# Designing a minibinder against elongation factor Tu

The target is elongation factor Tu from Enterobacteriaceae, possibly a single domain of it: MVPVVTGRVERGIIKVGEEVEIVGIKETAKSTCTGVEMFRKLLDEGRAGENVGVLLRGIKREEIERGQVLAKPGSIKPHTKFESEVYILSKDEGGRHTPFFKGYRPQFYFRTTDVTGTIELPEGVEMVMPGDNIKMVVTLIHPIAMDDGLRFAIREGGRTVGAGVVAKVLG

The starting binder has 82 residues: RFPRITDPDATYRFRRANGDATWTMRVIDVVRLADRRYRQRMRIYDADGRAEIDDVVVLTARPDGGYELANENGEVLQDIDP

Here is the predicted structure of the unmutated complex.
């Protein structure tokens, strides 16, 4: 039986018969695309940026988690640690009412999923106020498929309190 | 870094990310809600002594002497080391 995974094609073109990687959250897995469908129609391929159903050989639907991406082998890797550039929404913008400090561990929203992460502030910085811009190092509790330039939101309980970009993947 | 965080009038100084200035946080009031759980009102003053934040957080004491800091909705946002 070949499970159907719905989601967004992250990188490149995924064609029927080609090997794909399932990247992020869990250990990277490999499978073969056995079909592509959109709006209940079968297609020969899924392109980056499309939300499609992808049939995978030997992978059960319950083995796929929200936040994983399908990609050509070797085209993107999972990471947990990165340097970022972040803007923290002001109170008037709907952001936090209080500052945060060392020990802050919000949710980092990548594509379709939240992942908890901790932060390291630059040397000499101890407090981040709503409305501040800051460079900080983020360490996620689960890996996410990413490259430099990937944008994300910072969230608390589903509410956006900041926005940022991966400036440099570290590991 | 937060000794006596459940004590009224505890005061802390922090270097802010933007503006390269030291700001002050003062614990205004602490009410015990339950075993190991406290509601804390705090104020944040800018470098000139002007109050910029006056708000409430919830602290839950951990066995190691540290705390979990949550917003009023109960969402844990920050760990505070002993």
């Amino acid at each position: 039986m070949v499970p159907v995974v719905t989601g967004r094609v992250e990188r490149g073109i995924i064609k029927v018969g080609e090997e794909v990687e399932i990247v992020g959250i869990k250990e990277t897995a490999k499978s073969t695309c056995t079909g592509v469908e959109m709006f209940r129609k079968l297609l020969d391929e899924g392109r980056a940026g499309e939300n499609v159903g992808v049939l995978l050989r030997g992978i059960k639907r319950e083995e796929i988690e929200r936040g994983q991406v399908l990609a050509k082998p070797g085209s993107i890797k999972p990471h947990t640690k990165f340097e970022s550039e972040v803007y923290i929404l002001s109170k008037d913008e709907g952001g936090r009412h209080t500052p945060f400090f060392k020990g802050y561990r919000p949710q980092f929203y990548f594509r379709t999923t939240d992942v908890t992460g901790t932060i390291e502030l630059p040397e000499g910085v101890e407090m981040v106020m709503p409305g501040d811009n800051i460079k900080m190092v983020v360490t996620l509790i689960h890996p996410i498929a990413m490259d430099d330039g990937l944008r994300f939101a910072i969230r608390e309980g589903g509410r956006t309190v900041g926005a940022g970009v991966v400036a440099k993947v570290l590991g | 870094r937060f000794p006596r965080i459940t004590d009224p009038d505890a005061t802390y100084r922090f270097r802010r990310a933007n503006g390269d200035a030291t700001w002050t946080m003062r614990v205004i009031d602490v009410v015990r809600l339950a075993d190991r759980r406290y509601r804390q009102r705090m104020r944040i003053y800018d470098a000139d002594g002007r109050a910029e934040i006056d708000d409430v957080v919830v602290l839950t004491a951990r066995p190691d002497g540290g705390y979990e800091l949550a917003n009023e909705n109960g969402e844990v946002l920050q760990d505070i080391d002993p």

The site is mostly loops, centered on target segments R96–R105 and G124–I134, with K91, E156 and G157 nearby. Below, residues numbered above 82 are the target's, and the rest are the binder's. All structures and binding outcomes here are computed estimates, and none has been measured.

Each candidate is compared with the parent sequence, the best design up to that point. Its substitutions arrive together, so explanations are inferences.

## The loops around F101 and D132

What happens with F14P in the first strand, N18L in the following loop and Q78L in the sixth strand?

Result: The candidate is predicted to be strongly deleterious and is dropped. No reliable pose emerges. In the parent, F14 lies against F101, E126 and M127, while N18 and Q78 hydrogen-bond to the target backbone. Leucine side chains cannot make such bonds, and proline may distort the strand.

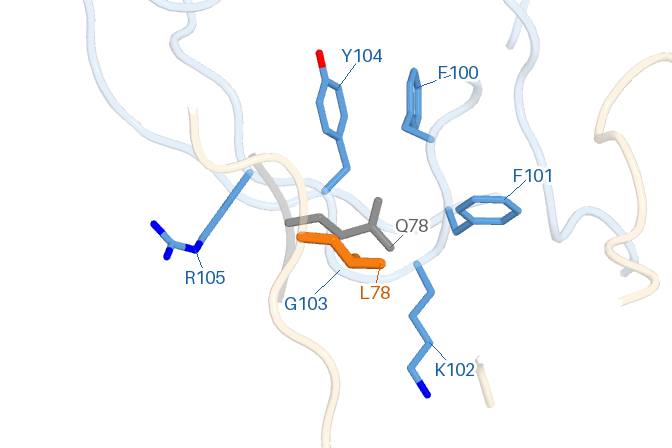
Q78L overlaid on the parent's pose near target F100–R105, with the old side chain gray, the new one orange and target residues blue. In every panel, a dashed line is a polar contact in that particular model; only those that persist from model to model count as bonds in the text.

How does the binder respond to N18E, W23Y in the second strand and E75H in a loop?

Result: This set is computed to be favorable and becomes the parent sequence. E18 keeps the hydrogen bond to the N133 backbone, although it brings negative charge near D132. Y23 covers M127 and M129 as tryptophan did. H75 rests on G157, and removing glutamate there may ease repulsion from E156.

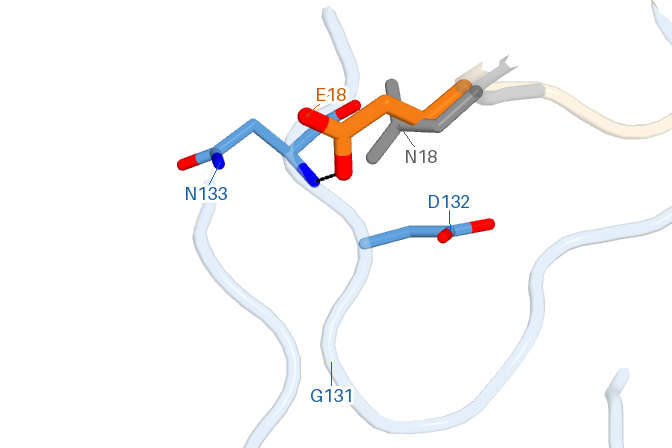
N18E beside target G131, D132 and N133.

## The P99 patch and its surroundings

What about I44V in the third strand, with E52Q and R62Q in the fourth?

Result: The combination is predicted to be beneficial, and all three pass into the parent sequence. The smaller V44 still reaches nonpolar P99, M127 and M129. Position 52 only grazes M129, and 62 has no consistent partner. Elsewhere, D81 gains a salt bridge to K102 and Q78 regains contact with F101, but the substituted residues' own contacts do not explain the gain.

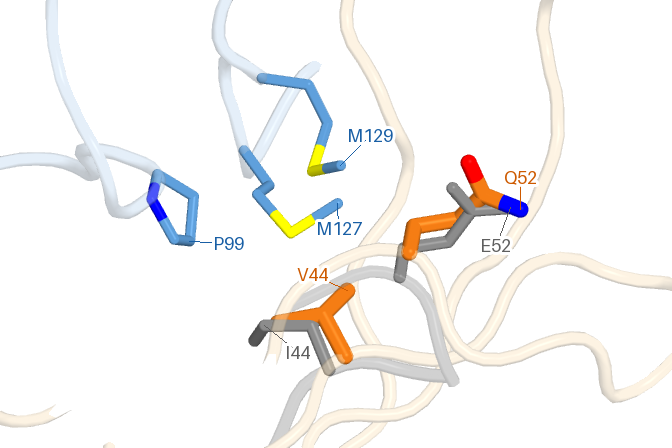
I44V and E52Q with target P99, M127 and M129.

Does it matter if the third strand takes Q40R and a loop takes N71D and N73D?

Result: The change is computed to be unfavorable and is not kept. None of these positions steadily touches the target, before or after, so the effect is presumably indirect. D55 loses its salt bridge to K91, and M42 slides from P99 to T98.

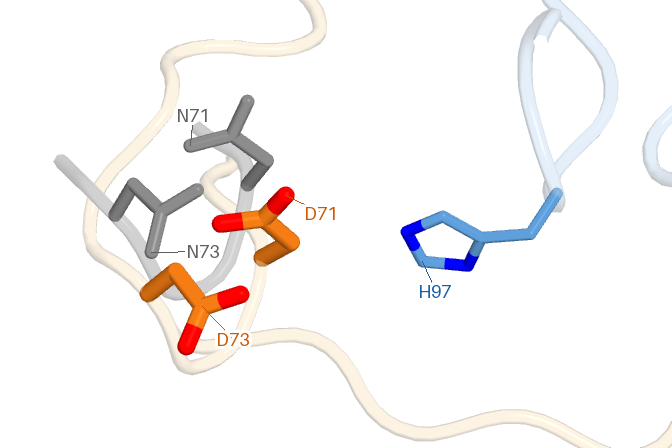
N71D and N73D with target H97.

## The target's H97–R105 loop

What follows from E18D, D55E in the fourth strand and Q78R?

Result: The prediction is strongly deleterious, so the parent stands. The shorter D18 loses the N133 bond yet stays near the like charge of D132. E55 preserves the links to K91 and H97. R78 gives up glutamine's hydrogen bonds to the F101 and K102 backbone, forming a backbone hydrogen bond with R96 instead.

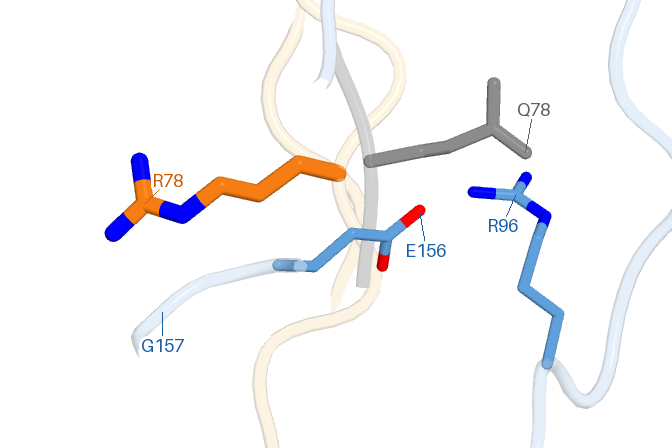
Q78R near target R96, E156 and G157, with the old binder overlaid on the new pose.

How does the loop substitution R16S fare alongside E18D and Q78Y?

Result: These are computed to be highly unfavorable and are discarded. The binder has no dependable placement. Serine cannot reproduce R16's salt bridge to D132 or its reach across M127 and M129, and tyrosine may be too bulky for glutamine's niche.

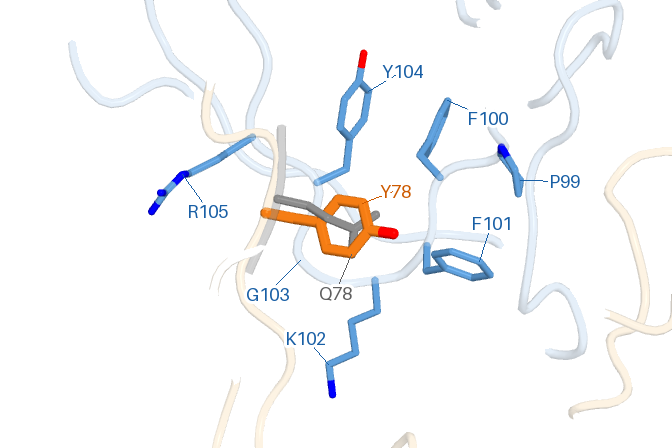
Q78Y beside target P99–R105.

And R16L with Q78F, plus V76Q in a loop?

Result: This candidate is predicted to be strongly deleterious and is set aside. Its pose is again uncertain. Leucine and phenylalanine offer nonpolar surface but cannot replace R16's charge or Q78's hydrogen bonds. V76 only brushes R105 in the parent, making it a less likely cause.

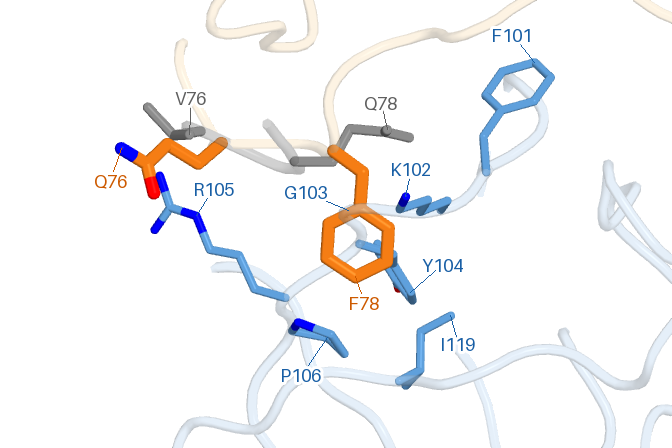
Q78F and V76Q overlaid on the parent's pose near target F101–P106 and I119.

## The surface around M127

What do F14N, E18M and the reversal V44I do?

Result: Together they are computed to be very unfavorable, and the parent remains. N14 hydrogen-bonds to the E126 and M127 backbone but leaves F101, which I5 and Y12 now touch. R15 loses its backbone bonds to E126, and M18 finds no steady partner. I44 has the same partners as valine, so suspicion falls on positions 14 and 18.

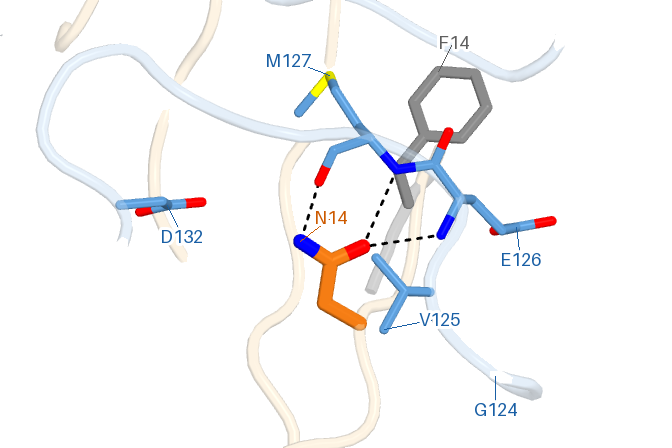
F14N near target G124–M127 and D132, with the old binder overlaid on the new pose.

What if the fourth strand takes I53M and D55A, together with H75Y?

Result: The set is predicted to be strongly deleterious and is not adopted. The pose shifts. A55 touches P99 and F101 but cannot keep aspartate's polar links to K91 and H97. M53 loses T98, and Y75 leaves G157. The new nonpolar contacts apparently fail to compensate.

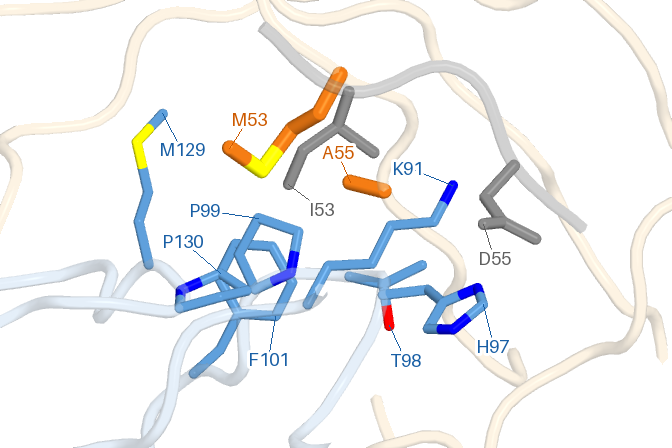
I53M and D55A with target K91, H97–P99, F101, M129 and P130.

How do R15E in the first strand, R16K and the loop substitution D81N compare?

Result: They are computed to be unfavorable and are left behind. K16 retains the D132 salt bridge but not arginine's contact with the two methionines, suggesting that charge is only part of the job. E15 loses its backbone pairing with M127, perhaps repelled by E126. Neutral N81 forfeits the K102 salt bridge.

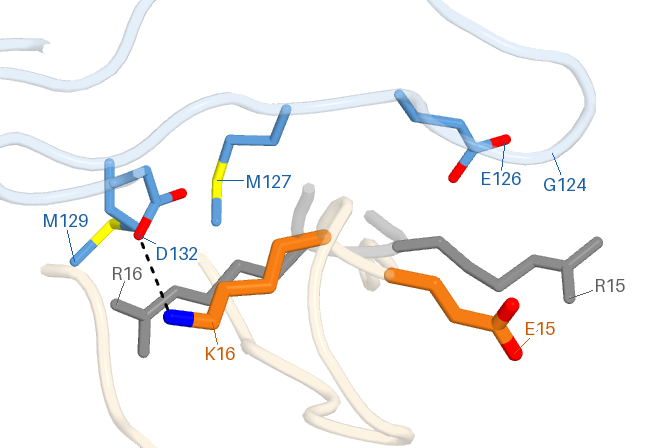
R15E and R16K with target G124, E126, M127, M129 and D132.

What comes of three loop substitutions, A17R, E18S and V76P?

Result: The outcome is predicted to be deleterious, and the parent is retained. In a shifted pose, R17 pairs with D132 but loses alanine's backbone bond to M127 and its fit against V128 and I134. S18 loses the N133 bond. Next to P76, L77 no longer pairs with the R105 backbone.

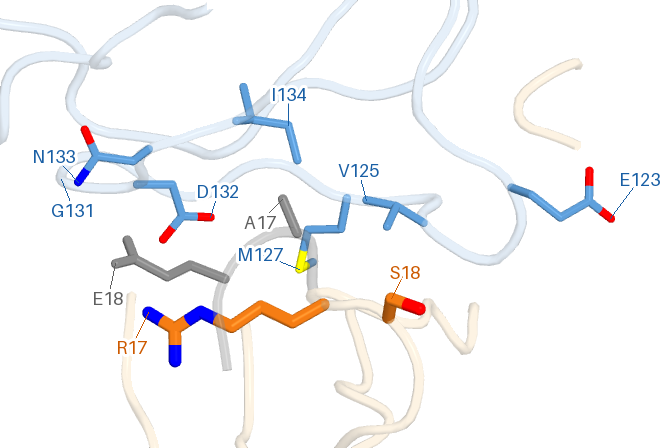
A17R and E18S with target E123, V125, M127 and G131–I134.

## The binder's fourth and sixth strands

What is the effect of Y23F, V56L in the fourth strand and Q78Y?

Result: The candidate is computed to be strongly unfavorable and is dropped. No trustworthy pose is found. Y23F keeps the ring that meets the methionines, and V56 hardly touches T98 in the parent, so replacing Q78's amide is the likeliest cause.

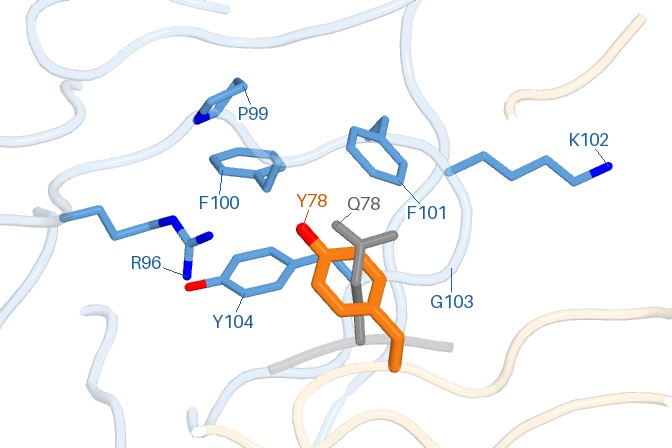
Q78Y with target R96 and P99–Y104.

What happens when Q78N accompanies D55K and H75F?

Result: These are predicted to be severely deleterious and are not carried forward. The binder's position is unresolved. Asparagine keeps the amide but may fall short of the target backbone. Lysine puts positive charge where D55 paired with K91, while phenylalanine replaces the histidine against G157.

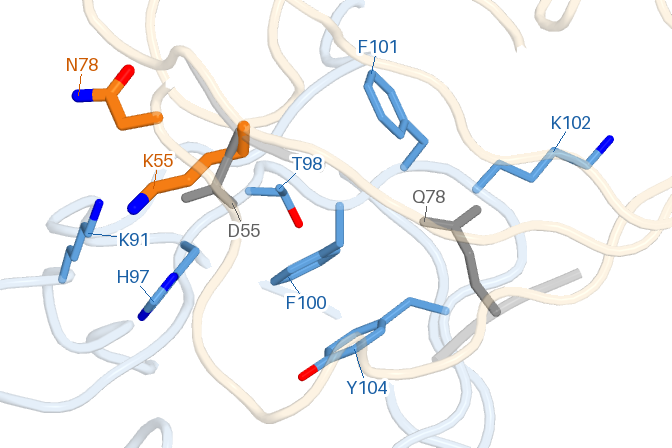
Q78N and D55K overlaid on the parent's pose near target K91, H97, T98, F100–K102 and Y104.

How do three aromatic substitutions, R16F, L77W and Q78Y, fare?

Result: They are computed to be highly unfavorable and are discarded. No convincing complex forms in the model. F16 cannot make a salt bridge with D132, and adjacent large rings may crowd the strand where L77 meets R105 and E156.

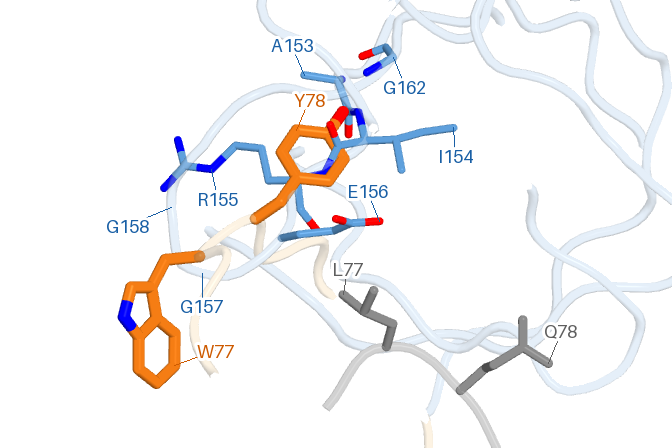
Q78Y and L77W overlaid on the parent's pose near target A153–G158 and G162.

And if E18S is combined with D55E and Q78R?

Result: The prediction is strongly deleterious, leaving the parent unchanged. E55 keeps the K91 salt bridge but loses the H97 hydrogen bond, and S18 only grazes D132. R78 merely skims G103–R105, while L77 loses its backbone pairing, suggesting that this strand has loosened.

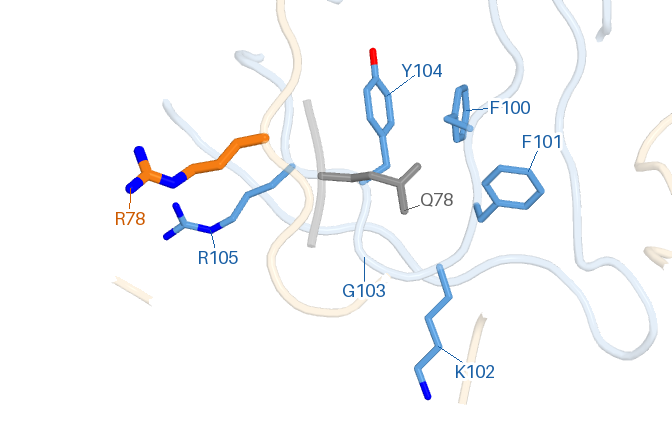
Q78R beside target F100–R105.

## The whole interface

The best design carries N18E, W23Y, I44V, E52Q, R62Q and E75H. It has a confidently modelled interface and is predicted to bind better than the start: RFPRITDPDATYRFRRAEGDATYTMRVIDVVRLADRRYRQRMRVYDADGRAQIDDVVVLTAQPDGGYELANENGHVLQDIDP

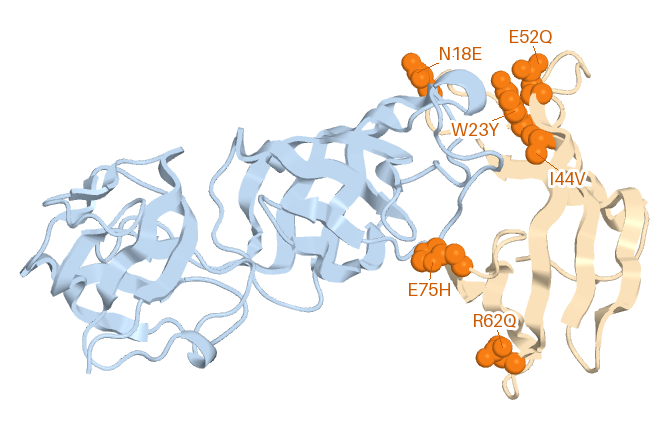
The final complex, with the target pale blue, the binder pale orange and side chains that differ from the start as orange spheres.

The predictions favor two stretches of backbone pairing: binder R15 and A17 with target E126 and M127, and binder L77 and D79 with target R105 and G103. Between them, the target's P99, F101, M127 and M129 suit aromatic rings at 14 and 23 and branched nonpolar side chains at 44 and 53.

Among polar residues, the models favor arginine at 16 for D132 and the methionines, glutamate at 18 for the N133 backbone, and acids at 55, 79 and 81 for K91, R105 and K102. They also favor glutamine at 78, whose amide reaches the F101–K102 backbone. Every candidate replacing it is computed to be strongly unfavorable, although it never changes alone.

The predictions argue against bulk at 17, proline in or beside the pairing strands, and trading these salt bridges and hydrogen bonds for nonpolar surface.